The target is a protein containing a leucine-rich repeat domain. The site considered here is a surface of β-strands bordered by loops, with both nonpolar and charged side chains, and the binder is a 72-residue miniprotein.

Target sequence: MRKKKAAKLKEEEFWTNFFYFNIPSHINEVPARLERANFRRYHVDDEEIGWMIEYVRSIYQLDLDGTEITNAGIALLSTLDAVNELRLKNCLNIDAGCLEDLQQIKDLELLHIGGTSIGVDDLIAAPLKFKSLKFLLLDDDELNEDKLQLLYVSLPGGCELNVNHQVYPF

Starting binder sequence: MSEDTKKIRLIDRKTGKSMIKTIDVSADNLDFNYDVERNGVWVTDVDSGESTFFPAGDFKPSSPKDLKIIEL

Predicted complex (target, then binder):
Amino acid sequence: MRKKKAAKLKEEEFWTNFFYFNIPSHINEVPARLERANFRRYHVDDEEIGWMIEYVRSIYQLDLDGTEITNAGIALLSTLDAVNELRLKNCLNIDAGCLEDLQQIKDLELLHIGGTSIGVDDLIAAPLKFKSLKFLLLDDDELNEDKLQLLYVSLPGGCELNVNHQVYPF
Amino acid sequence: MSEDTKKIRLIDRKTGKSMIKTIDVSADNLDFNYDVERNGVWVTDVDSGESTFFPAGDFKPSSPKDLKIIEL
């Protein structure tokens, strides 16, 4: 009984915030396509992502910076019809285990994974399969030139690599 | 980087010319709007509604539609 009431309140709060921050005030239905969805202001988790993706099927700009999303939430995002730009900056609950699902996200052109547990070593551990990526942004403490070059040549042609807020090659 | 020092990258998608601009804004949730007449970017704190203008200097995109802004 308490779990059902708490879950209903959580879902109601999610949709209230979602509409307030992401939907024009004259629209009363969840649209299947969003130009922008921004979750920085009220922090969402995998359960809430699961509720959203039942109705929202494509998103041009998805901003999840600093949210509680885990690798399981990334797997949910990989089922969408398209996500063109994905921000995961400072998402402390994802790691390299989500890379396969990230690479399955359709039409992905921008990925920001700075401040996460995903680093250059993880990205060069296996051949990358990003097909549409034009911008990859990340942080790296080591700045090993050989590893950075290996990462850079493994990205799609013309993809910009931004490390520690600087365009590589430096 | 500290939350008090943020950077954005401005890219003219038609020519490939770009710049990186430091924006002294402490807010966590920002919107960006290019101002054609003043040639610069209004940075709005979405939570407060306050806006701050940052000139683009010598950088000028071919058109507003050619400008891409990436928060770093």

In the starting complex, binder Ile70 rests on target Leu110, Phe135 and Leu137, while binder Ile11 also meets Phe135. Salt bridges join binder Arg9, Asp31, Lys68 and Glu71 to target Glu160, Arg36, Glu85 and Arg40, respectively.

All structures and binding outcomes here are computed predictions, not measurements. Each variant is compared with the parent sequence, the best design so far, and replaces it only if predicted to bind more tightly.

## Trial 1: R13L

Binder Arg13 lies in a loop and has no lasting contact with the target. With leucine there, the design is predicted to bind more tightly, and R13L is kept. Leu13 also lacks a steady partner, although binder Arg9 now touches target Val167. Removing a charge near the interface may help, but the contacts give no direct explanation.

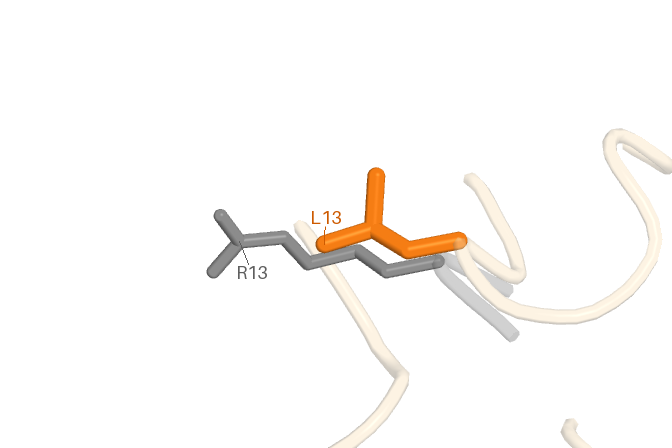
R13L, with the old side chain gray and the new one orange; target residues, blue in other close-ups, are too distant to be drawn. Dashes in these pictures mark polar contacts in a single prediction; the text counts only contacts that most of the models share.

## Trial 2: I11V

Ile11, on the binder's first strand, lies against target Phe135. Shortening it to valine leaves predicted binding about the same, so the parent sequence stands. Val11 only grazes the ring, which suggests that isoleucine's extra carbon contributes little here.

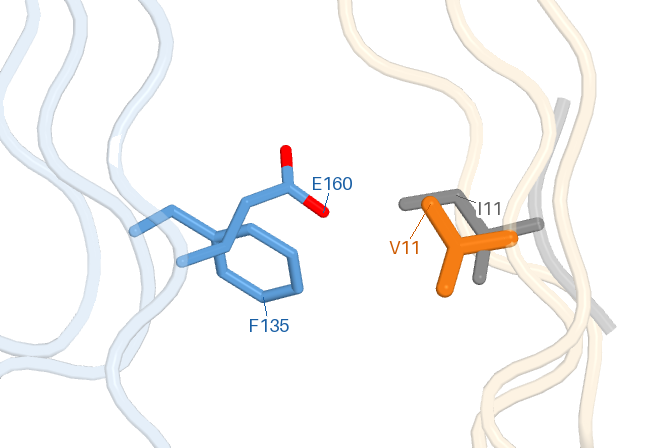
I11V beside target Phe135 and Glu160.

## Trial 3: I20L

On the binder's second strand, Ile20 makes only glancing contact with target His165. The leucine variant is predicted to bind more tightly and becomes the parent sequence. Leu20 holds no steady target contact, so the interface does not show why moving the side chain's branch point helps.

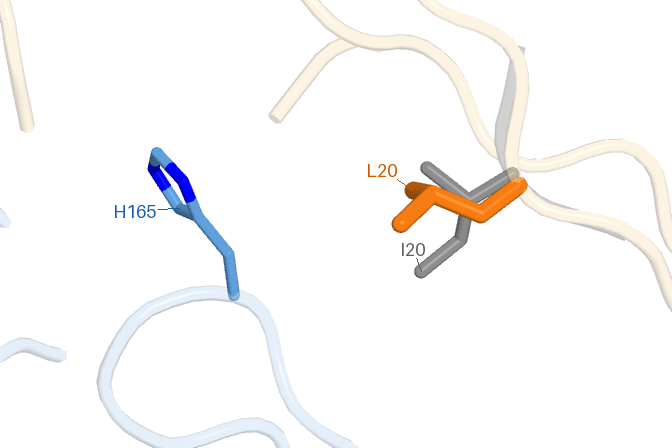
I20L near target His165.

## Trial 4: D47Y

Binder Asp47, in a loop, lies against target Arg41 and forms a salt bridge with it. Tyrosine makes little difference to predicted binding and is not retained. Tyr47 contacts target Phe21 and Arg41, and binder Asn29 settles against target Asn38. The added packing may roughly repay the loss of the charge pair.

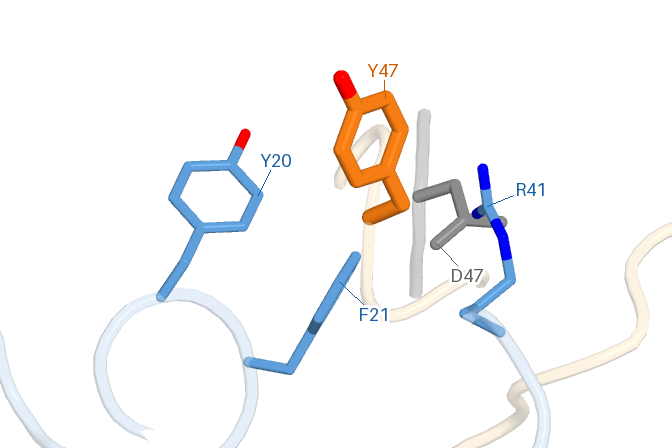
D47Y with target Tyr20, Phe21 and Arg41.

## Trial 5: M1L+D28E

Two binder loop residues change together: Met1, which brushes target His165, and Asp28, which has a backbone hydrogen bond with target Arg40. The variant is predicted to bind about as tightly as the parent sequence, and neither change is kept. Leu1 has no steady contact, while Glu28 preserves the hydrogen bond. Both changes are conservative, which may explain the result, though neither is tested alone.

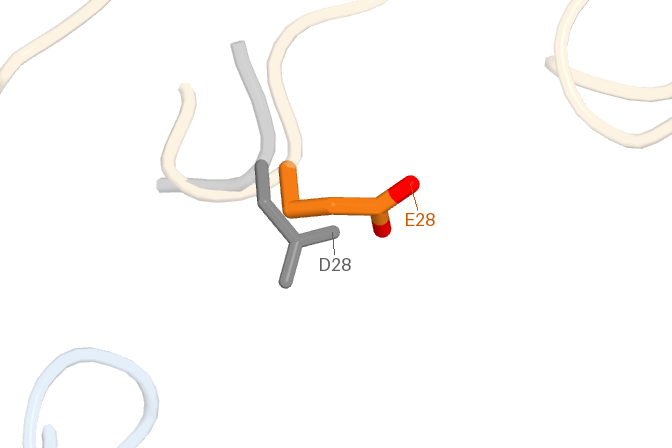
D28E, with no target residue near enough to be drawn.

## Trial 6: L13K

In the parent sequence, binder Leu13 now lightly touches target Phe135. With lysine in this loop position, the design is predicted to bind more weakly, so leucine stays. Lys13 finds no stable partner. Together with trial 1, this suggests that a nonpolar side chain suits the position better than a long, positive one.

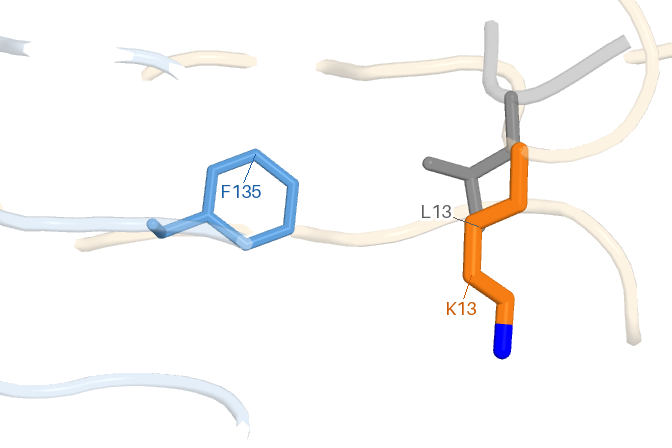
L13K near target Phe135.

## Trial 7: L72F

The binder's C-terminal Leu72 rests on target His165 and makes backbone hydrogen bonds with target Lys89 and His112. Weaker binding is predicted for phenylalanine, and the change is dropped. Phe72 keeps those contacts and also reaches target Leu137 and Asn162, while binder Asn29 meets target Arg40. The contacts do not explain the loss, though the larger ring may fit with some strain.

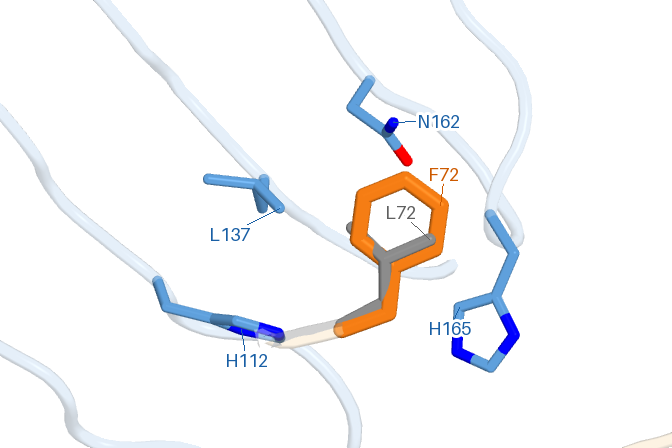
L72F among target His112, Leu137, Asn162 and His165.

## Trial 8: I11Q

Glutamine replaces binder Ile11, the strand residue against target Phe135. This variant is predicted to bind far more weakly and is set aside. Gln11 forms a hydrogen bond with target Glu160 but gives up the contact with the ring. Since valine is tolerated, the likely requirement is a nonpolar, β-branched residue that both covers Phe135 and favors a strand.

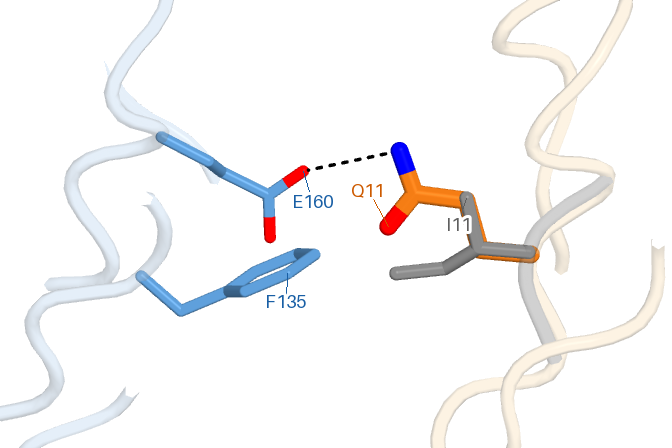
I11Q with target Phe135 and Glu160.

## Trial 9: R9W

Arg9, on the binder's first strand, forms a salt bridge with target Glu160 and touches target Val167. Tryptophan gives a design that is predicted to bind more tightly, and R9W enters the parent sequence. Trp9 spreads across target Phe135, Leu137, Glu160, Asn162 and Val167, and binder Leu20 now meets Val167 too. Burying this partly nonpolar surface under a broad ring probably outweighs the lost salt bridge.

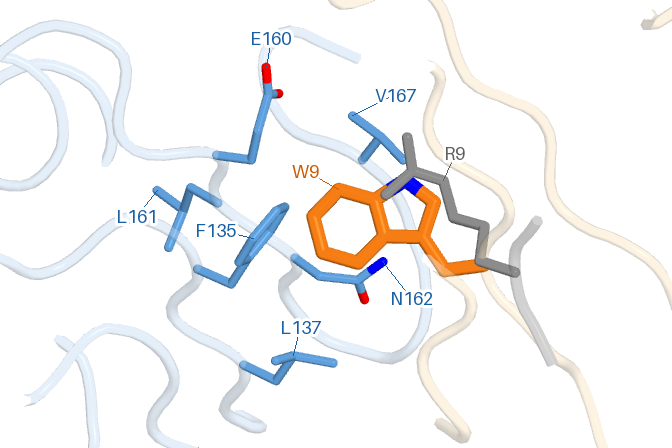
R9W with target Phe135, Leu137, Glu160, Leu161, Asn162 and Val167.

## Trial 10: K68L

Lys68, on the binder's sixth strand, pairs with target Glu85 and lies against target Phe135. The leucine variant is predicted to bind more weakly, so lysine remains. Leu68 still touches the ring but cannot form the salt bridge. Unlike R9W, this change gives up a charge pair without reaching new partners, which may account for the difference.

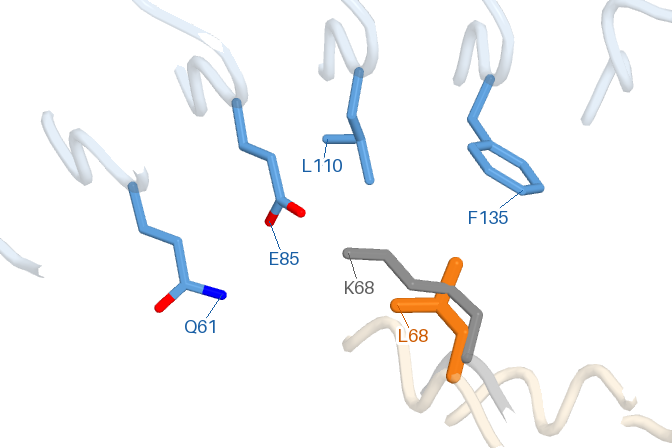
K68L with target Gln61, Glu85, Leu110 and Phe135.

## Trial 11: I11V+L20I

Binder Ile11, against target Phe135, is shortened to valine, while binder Leu20, against target Val167, returns to isoleucine. Tighter binding is predicted, and both changes are carried forward. Val11 maintains contact with Phe135, and Ile20 touches target Gln166 as well as Val167.

Neither change can take the credit alone. Earlier, valine at position 11 is neutral and leucine is preferred at position 20, so the result seems to depend on context, perhaps because the bulky Trp9 alters how these strand residues fit.

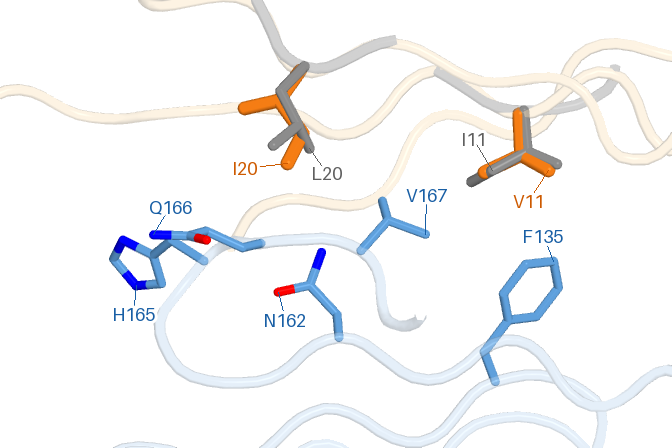
I11V+L20I with target Phe135, Asn162, His165, Gln166 and Val167.

## Trial 12: K7Q

Lys7, on the binder's first strand, leans on target His165. Predicted binding is essentially unchanged with glutamine, and the parent sequence keeps lysine. Gln7 forms a hydrogen bond with the same histidine, apparently an even exchange for the packing.

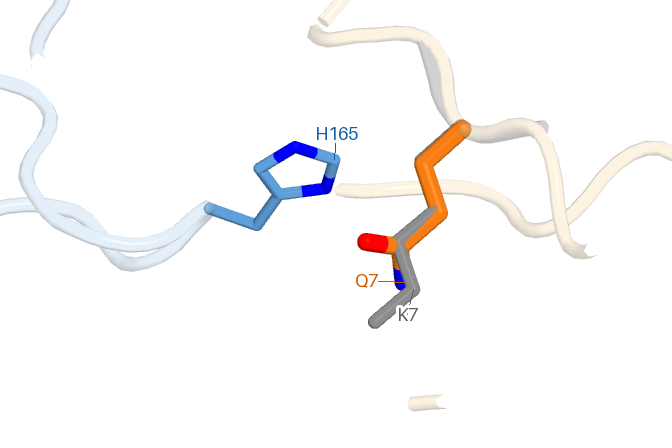
K7Q beside target His165.

## Trial 13: L72F

Phenylalanine again replaces binder Leu72, now in a parent sequence carrying Trp9, Val11 and Ile20. Here the leucine touches target His165 and has a backbone hydrogen bond with target Lys89. The variant is predicted to bind far more weakly and is discarded.

Phe72 retains these contacts, adds a backbone hydrogen bond with target Arg87, and reaches target Leu137 and Asn162. Meanwhile, binder Ile20 loses contact with target Gln166. The ring may crowd this part of the site and shift the binder.

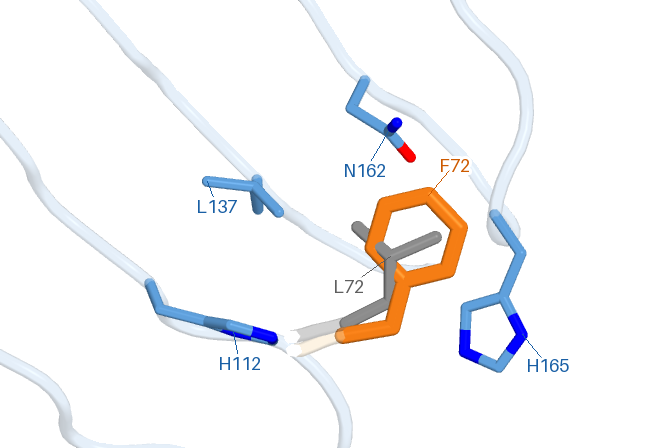
L72F with target His112, Leu137, Asn162 and His165.

## Trial 14: L72V

The same terminal leucine, with its contacts to target Lys89 and His165, is changed to valine. Predicted binding holds about level, so Leu72 stays. Val72 keeps both contacts and adds target Leu137. Binder Ile20 again parts from target Gln166, so that loss alone is unlikely to explain trial 13. A limit on size or shape at position 72 fits the results better.

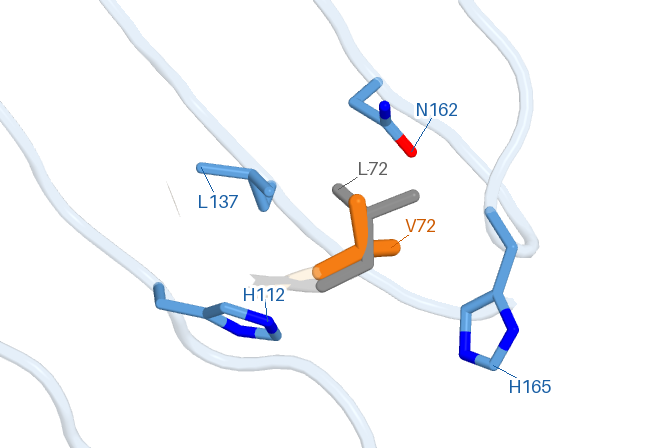
L72V with target His112, Leu137, Asn162 and His165.

## Trial 15: L13H

Binder Leu13 by now sits against target Phe135. With histidine in its place, the design is predicted to bind more weakly, and leucine is retained. His13 still contacts the ring. Elsewhere, binder Asp28 and Asn29 gain packing with target Arg40 and Asn38, respectively, while binder Lys6 approaches the like charge of Arg40. That repulsion may contribute, but a preference for a nonpolar residue at position 13 would explain arginine, lysine and histidine alike.

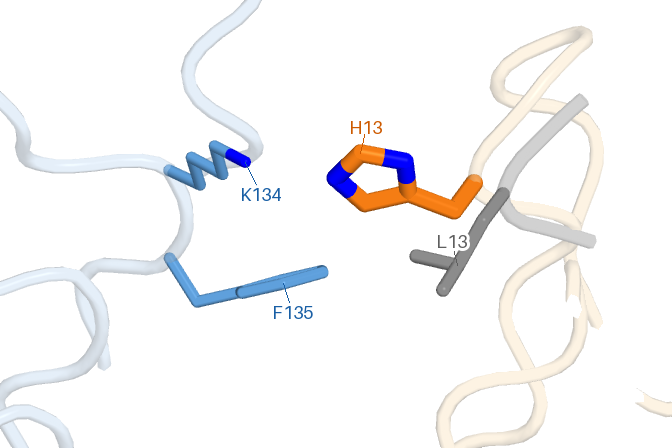
L13H beside target Lys134 and Phe135.

## The resulting design

The best design is the variant from trial 11, which differs from the start by R9W+I11V+R13L. It is predicted to bind far more tightly than the starting binder, and its interface is modelled with confidence.

Final binder sequence: MSEDTKKIWLVDLKTGKSMIKTIDVSADNLDFNYDVERNGVWVTDVDSGESTFFPAGDFKPSSPKDLKIIEL

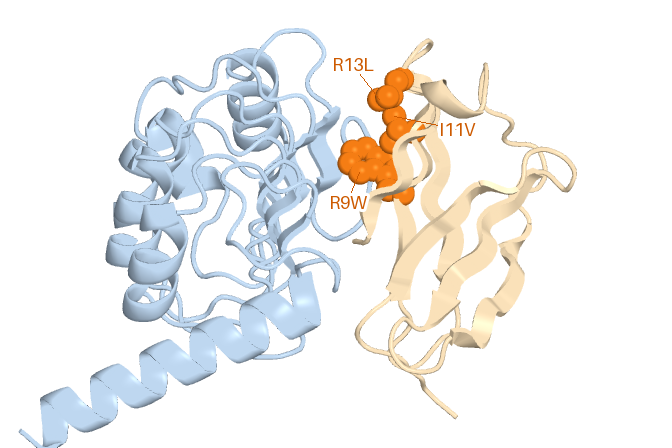
The final complex, with the target pale blue, the binder pale orange and the side chains that differ from the start as orange spheres.

The predictions favor a binder that covers target Phe135 and its neighbors with nonpolar side chains. On the binder, this means a broad aromatic ring at position 9, valine or isoleucine at 11 and leucine at 13, alongside Ile70, which is never varied. Position 20 takes a branched aliphatic residue whose best shape appears to depend on its surroundings.

Around this core, the predictions favor keeping binder Lys68 paired with target Glu85. Binder Asp31, Asp47 and Glu71 complement target Arg36, Arg41 and Arg40, although Asp47 can give way to tyrosine and the other two are untested. The binder's C-terminus is best left as leucine or valine. The changes to avoid are glutamine at 11, charged or polar residues at 13, leucine at 68 and phenylalanine at 72, even where they bring new contacts.